User: How does this starting nanobody sit on its target, the C-terminal cupin domain of a type II phosphomannose isomerase from Flavobacteriaceae?

Target: MIETTFKYESSEKRPWGEYFVIHNTPDYKLKRIHVNPKGKLSYQYHHKRSEAWTIVQGTGSITLDGVEKDFTVGDTVLIPVGTKHRIENKTKQTVVFIEVQTGSYFGEDDIVRIEDDYGRD

Nanobody: QVQLQESGGGLVQAGGSLRLSCAASGSTDGIFAQGWYRQAPGKQRELVAVIDGGGTRYADSVKGRFTISRDNAKNTVYLQMDSLRPEDTAVYYCNAYASGGVFQIYWGQGTQVTVSS

Here is the predicted structure of the unmutated complex.
């Protein structure tokens, strides 16, 4: 049984895990995001916000504009507006990261989901 | 910290060729991947080609026609574009992926490629 030891404003369960909105303000939106083992978020981008991700637990496989790299605790990734991005947890441990959104609009309707095949040789 | 400068764009007839160059300067030691992307009017930026330590990758729409390569001595990445088509018309951007503390993407200013029919 995992006891939640942090405050949050709202949360949402997804097939890949769960996210928690910690602060939603005019200047920024802050989320804590849990990715279950084998979980994979949609490959997506935004028109009106940038994101910064810091891994706080586990190792996530992060793809930015078609380039994939593993990131672990303490690593920070900058995701400018319009950058296609996804995180996948290929491990047997939960991945947790903190997401800071900045920009002009943080609504969930500013998500453009794409399925993208990388041109692999 | 990383500056990227594209060159080699221009106007070319369908079926022709262009070679784009992307010179990198500044703190280049942390770069682990570089690529070319393009954006046509009214469309989102799309991947064209990427080169890293594991090899090269291409968008399906350009496979067999475009070749990415790197000259380490000149800190320059190239995109050789052959058999050009009008649908290749776009602004072409080079970028670099670097992890010298914070992982981030650096972008050039872009170079216009226009392919006339």
């Amino acid at each position: 049984m995992i006891e939640t030891t942090f405050k949050y404003e709202s949360s949402e369960k997804r097939p890949w895990g769960e996210y928690f909105v910690i602060h939603n303000t005019p200047d920024y939106k802050l989320k804590r995001i849990h990715v279950n083992p084998k979980g994979k978020l949609s490959y997506q981008y935004h028109h009106k916000r940038s994101e910064a991700w810091t891994i706080v637990q586990g190792t996530g496989s992060i793809t930015l504009d078609g380039v994939e790299k593993d990131f672990t605790v303490g690593d920070t990734v900058l995701i400018p507006v319009g950058t296609k991005h996804r995180i996948e947890n290929k491990t047997k441990q939960t991945v947790v990261f903190i997401e800071v959104q900045t920009g002009s609009y943080f609504g969930e309707d500013d998500i453009v989901r794409i399925e993208d095949d990388y041109g692999r040789d | 910290q990383v500056q990227l400068q594209e060159s080699g764009g221009g106007l070319v007839q369908a079926g022709g060729s262009l070679r784009l160059s992307c010179a990198a300067s500044g703190s280049t030691d942390g770069i682990f991947a570089q690529g070319w992307y393009r954006q046509a009017p009214g469309k989102q930026r799309e991947l064209v080609a990427v080169i890293d330590g594991g090899g090269t990758r291409y968008a399906d729409s350009v496979k067999g026609r475009f070749t990415i390569s790197r000259d380490n001595a000149k800190n320059t990445v190239y995109l050789q574009m052959d058999s050009l088509r009008p649908e290749d018309t776009a602004v072409y951007y080079c970028n670099a992926y670097a992890s010298g503390g914070v992982f981030q993407i650096y972008w050039g200013q872009g170079t216009q490629v226009t392919v006339s029919s």

Reply: Every structure and outcome here is a computed view of the interface, with nothing measured in a lab. Numbering is sequential along each chain, without an antibody scheme.

In CDR3, Phe103 lies against the target's Leu64, Phe71 and Val77 and forms backbone hydrogen bonds with its Thr76 and Leu78. The binder's Val102, Gln104 and Ile105 pack alongside, and its Tyr97 reaches the target's Leu64, Asp65 and Val67. CDR1, CDR2 and the framework add contacts around this patch.

User: What does the first trial, Tyr58Phe in CDR2, do?

Reply: Predicted binding is essentially unchanged, so the starting sequence remains the working design. Neither ring has a lasting contact with the target, which probably explains why removing the hydroxyl matters so little.

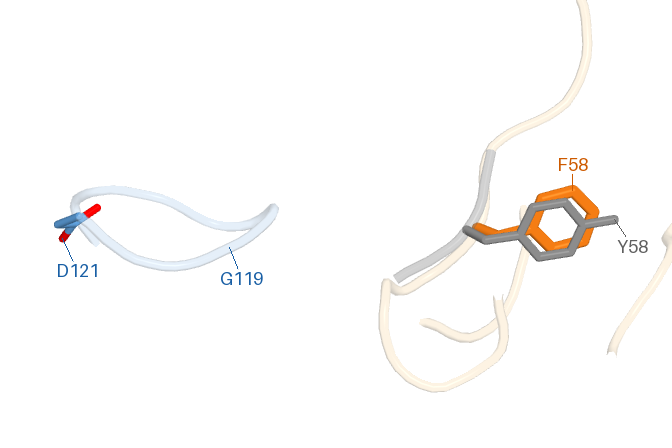
Tyr58Phe is shown with the old side chain in gray, the new one in orange and the target's Gly119 and Asp121 in blue. In every panel, a dashed line is a polar contact in that particular model; only those that persist from model to model count as bonds in the text.

User: What about Tyr97Phe together with Ser99Phe, both in CDR3?

Reply: The pair is a predicted gain and becomes the working design. Tyr97 hydrogen-bonds to the backbone of the target's Leu64 and Asp65 and rests on its Leu64 and Val67; Phe97 keeps only the Val67 contact. Where Ser99 just grazes the target's Lys69, Phe99 lies against Lys69, Phe71 and Asp75. The binder's Gly101 also gains a backbone hydrogen bond with the target's Thr76. The added packing may outweigh the lost bonds, but neither change can be credited alone.

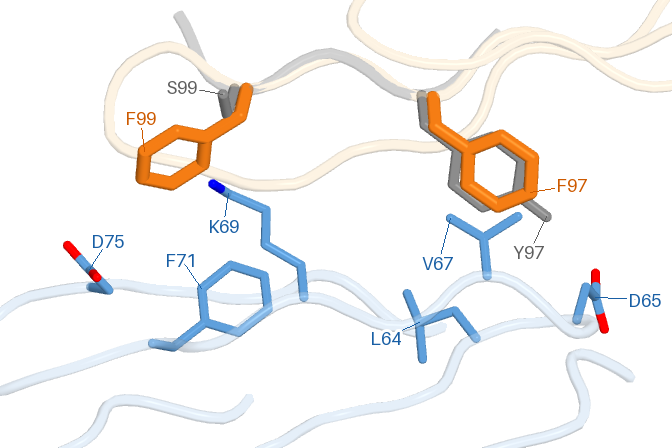
Tyr97Phe and Ser99Phe appear with the target's Leu64, Asp65, Val67, Lys69, Phe71 and Asp75.

User: How does Phe103Asn fare in the same loop?

Reply: It is a far poorer predicted binder and is dropped. Phe103 covers the target's Leu64, Phe71 and Val77, whereas the asparagine variant has no reliable placement. A small polar amide is probably ill suited to that hydrophobic patch.

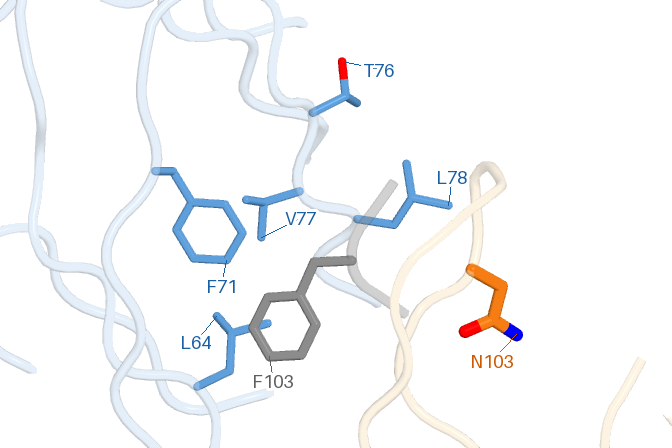
Phe103Asn is overlaid on the earlier pose, with the target's Leu64, Phe71, Thr76, Val77 and Leu78.

User: And Gly101Pro, also in CDR3?

Reply: That brings a predicted loss, so glycine stays. Its backbone hydrogen bond with the target's Thr76 gives way to a glancing contact. Proline restricts the backbone and lacks an amide hydrogen, and either feature could disturb the pairing.

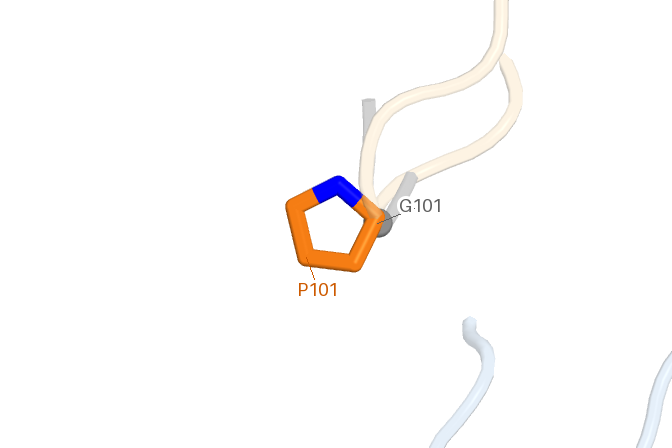
Gly101Pro is shown with no target residue near enough to draw.

User: What happens with Val102His and Phe103Tyr together?

Reply: The predicted loss is large, and both are discarded. Val102 lies on the target's Thr76 and Leu78, and Phe103 on the neighboring hydrophobic patch, but the variant cannot be placed with confidence. Both changes add polar groups to largely nonpolar contacts, and their effects cannot be separated here.

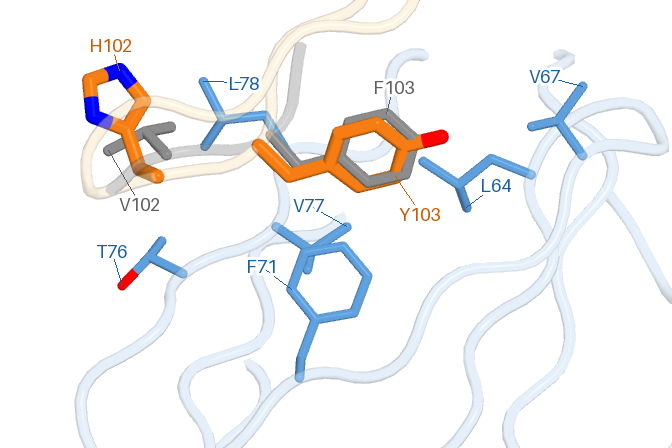
Val102His and Phe103Tyr appear with the target's Leu64, Val67, Phe71, Thr76, Val77 and Leu78.

User: Over in CDR2, what does Val50Met do?

Reply: It makes a poorer predicted binder, so valine is kept. Both side chains touch the target's Val67, and the contacts do not explain the difference. The longer, more flexible methionine may simply fit less neatly.

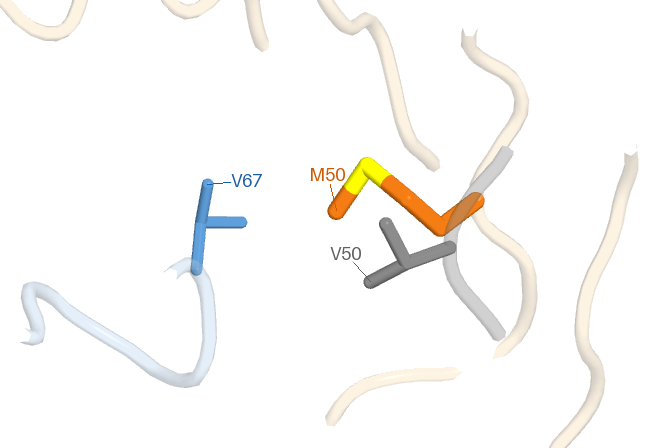
Val50Met is shown beside the target's Val67.

User: Back in CDR3, how about Phe99Leu?

Reply: This is a predicted loss and is set aside. The ring spans the target's Lys69, Phe71 and Asp75, while leucine only brushes Lys69. The backbone bond from the binder's Gly101 to the target's Thr76 disappears too. Hydrophobic character alone seems insufficient here.

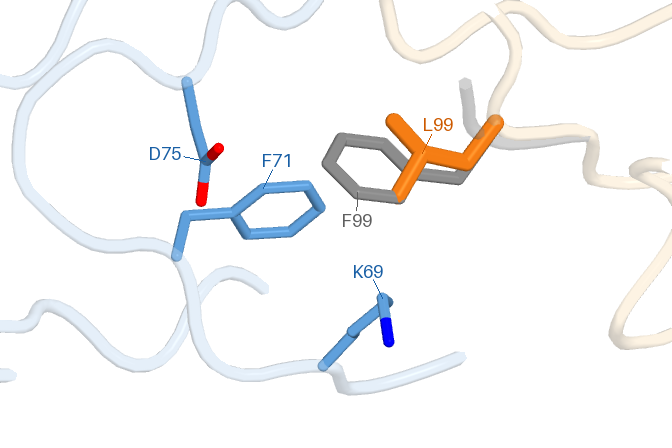
Phe99Leu appears with the target's Lys69, Phe71 and Asp75.

User: And Phe99Arg?

Reply: The result is a poorer predicted binder, leaving Phe99 in place. Arginine still reaches the target's Lys69 and Phe71, but loses Asp75 and brings a positive charge close to that lysine. The binder's Gly101 again loses its backbone bond. Repulsion may contribute, though the leucine result suggests that losing the ring matters in itself.

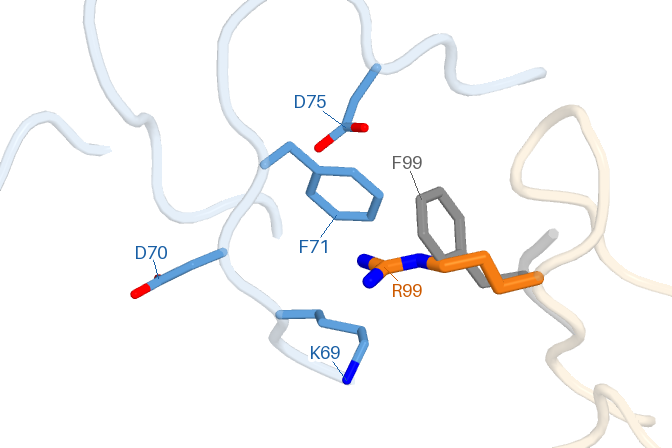
Phe99Arg is shown with the target's Lys69, Asp70, Phe71 and Asp75.

User: What comes of Val102Arg by itself?

Reply: A large predicted loss follows, so valine stays. Its fit against the target's Thr76 and Leu78 is gone, with no dependable pose to replace it. Compact, branched valine favors an extended backbone and suits those neighbors, which a long charged side chain probably does less well.

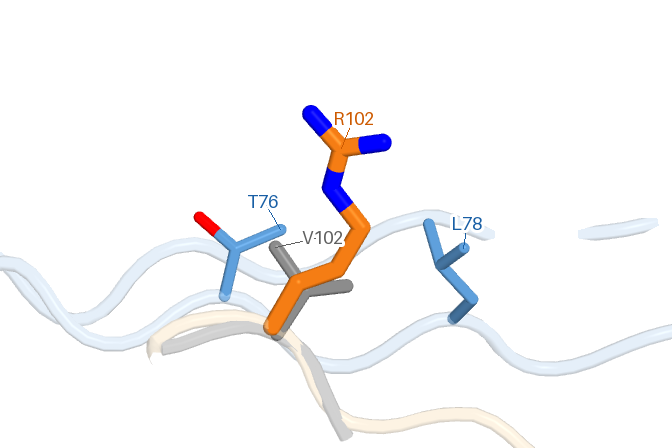
Val102Arg appears beside the target's Thr76 and Leu78.

User: Next door, what does Gly101Lys do?

Reply: It is a poorer predicted binder and is not adopted. The backbone bond to the target's Thr76 vanishes, and lysine finds no lasting contact. Since lysine has the amide hydrogen that proline lacks, the likelier explanation for both is that the loop needs glycine's conformational freedom.

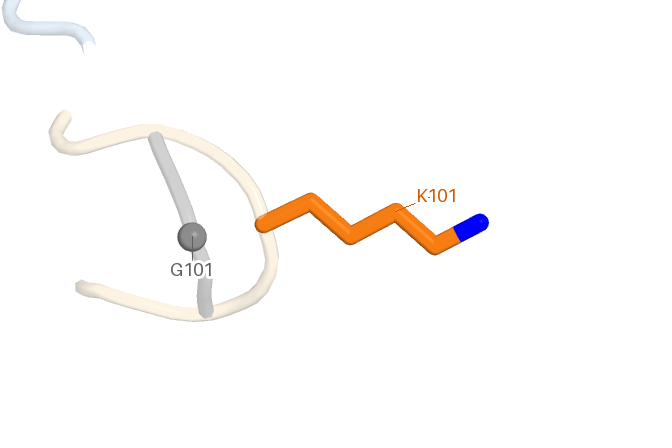
Gly101Lys is shown without target residues, none being close enough to draw.

User: How does Phe97Asn turn out?

Reply: It gives a predicted loss, so Phe97 remains. The ring rests on the target's Val67, whereas asparagine hydrogen-bonds to the target's Thr83, with the nanobody in a different pose. That bond belongs to another arrangement and apparently does not make up for the one given up.

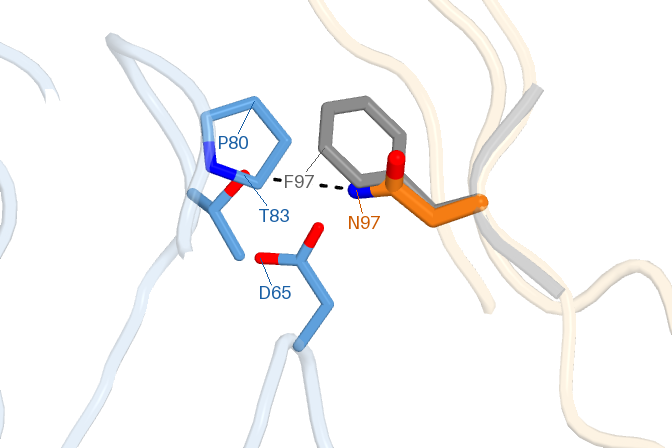
Phe97Asn is shown with the old binder laid onto the new pose, near the target's Asp65, Pro80 and Thr83.

User: And Phe97Ile?

Reply: This variant is a much poorer predicted binder and is discarded. No trustworthy pose emerges to replace the one with Phe97 on the target's Val67. Isoleucine is hydrophobic but branches near the backbone, so the flat shape and reach of a ring may be what counts.

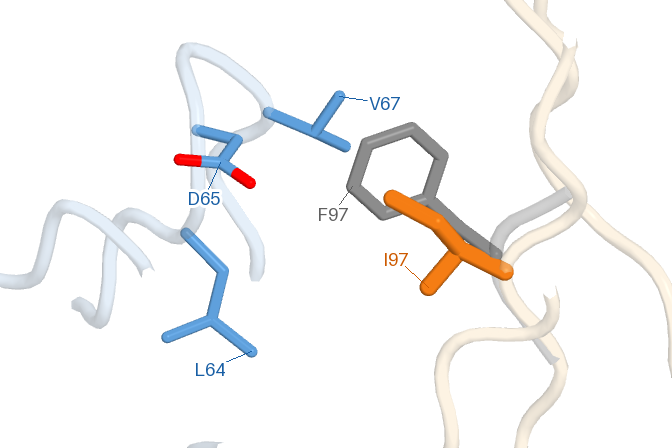
Phe97Ile appears with the target's Leu64, Asp65 and Val67.

User: What does Phe103Leu do?

Reply: It yields a better predicted binder, which becomes the working design. Like phenylalanine, leucine nestles against the target's Leu64, Phe71 and Val77 and makes backbone bonds with its Thr76 and Leu78. The unchanged contacts do not explain the gain. Perhaps the smaller side chain fits more comfortably while supplying the nonpolar surface that asparagine lacks.

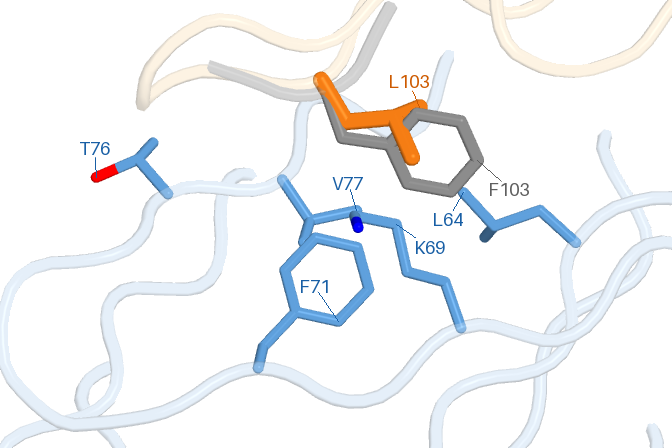
Phe103Leu is shown with the target's Leu64, Lys69, Phe71, Thr76 and Val77.

User: With that in place, how about Phe99Gly?

Reply: The predicted loss is large, and phenylalanine is retained. Its packing on the target's Lys69, Phe71 and Asp75 disappears, and glycine makes no stable contact. Together with leucine and arginine, this suggests that a broad aromatic face serves best here.

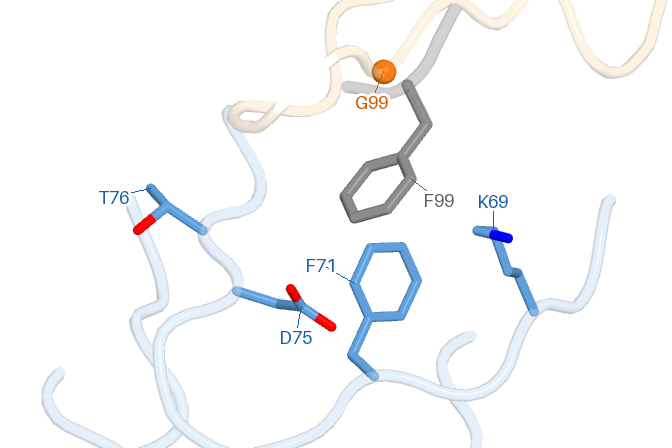
Phe99Gly appears with the target's Lys69, Phe71, Asp75 and Thr76.

User: What about combining Phe97Trp and Leu103His?

Reply: Together they make a far poorer predicted binder, and neither is kept. In the working design, Phe97 now touches the target's Leu64 as well as Val67, and Leu103 fills the adjacent hydrophobic patch. The variant has no convincing placement. Tryptophan could be too bulky or histidine too polar, but this trial cannot say which.

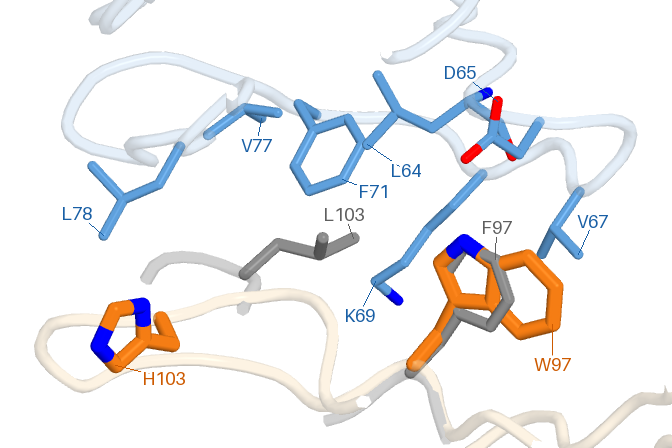
Phe97Trp and Leu103His are overlaid on the earlier pose, with the target's Leu64, Asp65, Val67, Lys69, Phe71, Val77 and Leu78.

User: In CDR2, what does Arg57Lys do?

Reply: It is a predicted gain and joins the working design. Arginine hydrogen-bonds to the backbone of the target's Gly66, while lysine keeps the positive charge but only skims that residue. The contacts offer no reason for the gain, though the bond appears dispensable.

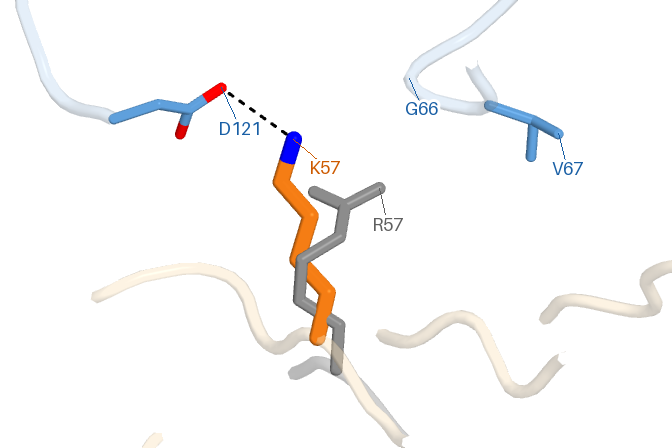
Arg57Lys is shown with the target's Gly66, Val67 and Asp121.

User: And Asp29Ser in CDR1 with Gly54Asp in CDR2?

Reply: Predicted binding stays about level, so the working design is unchanged. Neither position engages the target consistently before or after, which fits the lack of effect.

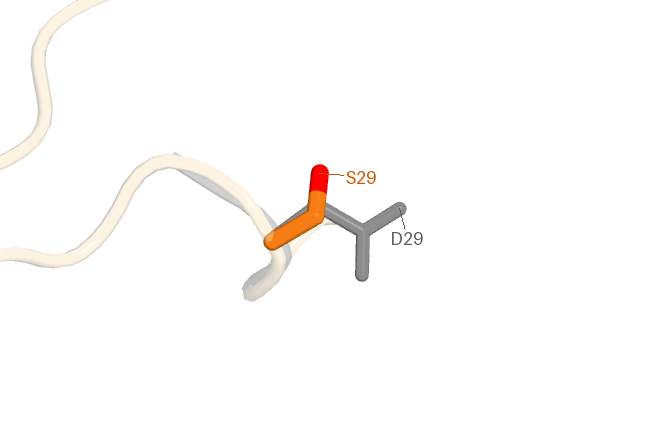
Asp29Ser is shown with no target residue close enough to draw.

User: Which design comes out best overall?

Reply: The one carrying Arg57Lys, Tyr97Phe, Ser99Phe and Phe103Leu is a far better predicted binder than the start, with a confidently modelled interface.

Its sequence: QVQLQESGGGLVQAGGSLRLSCAASGSTDGIFAQGWYRQAPGKQRELVAVIDGGGTKYADSVKGRFTISRDNAKNTVYLQMDSLRPEDTAVYYCNAFAFGGVLQIYWGQGTQVTVSS

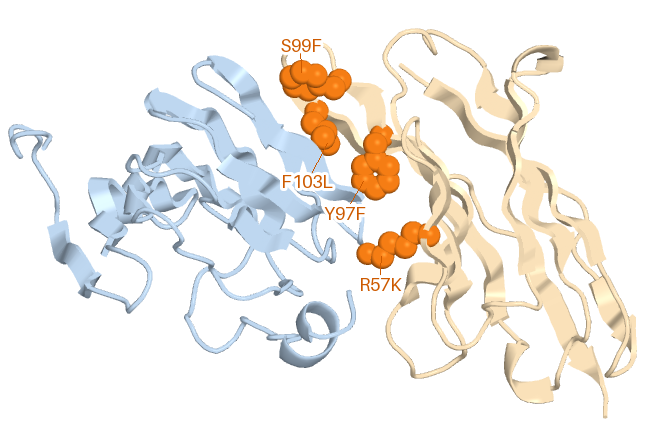
The whole final complex has the target in pale blue, the binder in pale orange and the side chains that differ from the start as orange spheres.

User: So what does this target want from a binder?

Reply: The predictions favor a CDR3 that pairs its backbone with the target's strand at Thr76 and Leu78 and covers the nonpolar surface beside it. On the binder, that means flexible glycine at 101, compact valine at 102 and a hydrophobic residue at 103, where leucine is preferred to phenylalanine. Phenylalanine is favored at 97, against the target's Leu64 and Val67, and at 99, across its Lys69, Phe71 and Asp75.

Around that core, the predictions favor valine at binder position 50 and lysine at 57. The framework's Tyr37 and Arg45 engage the target's Asp65, and its Gln44 meets the target's Tyr45, although no trial tests these contacts.

They disfavor replacing the binder's Gly101, giving up the rings at 97 or 99, placing positive charge beside the target's Lys69, and putting polar or charged side chains at binder positions 102 and 103.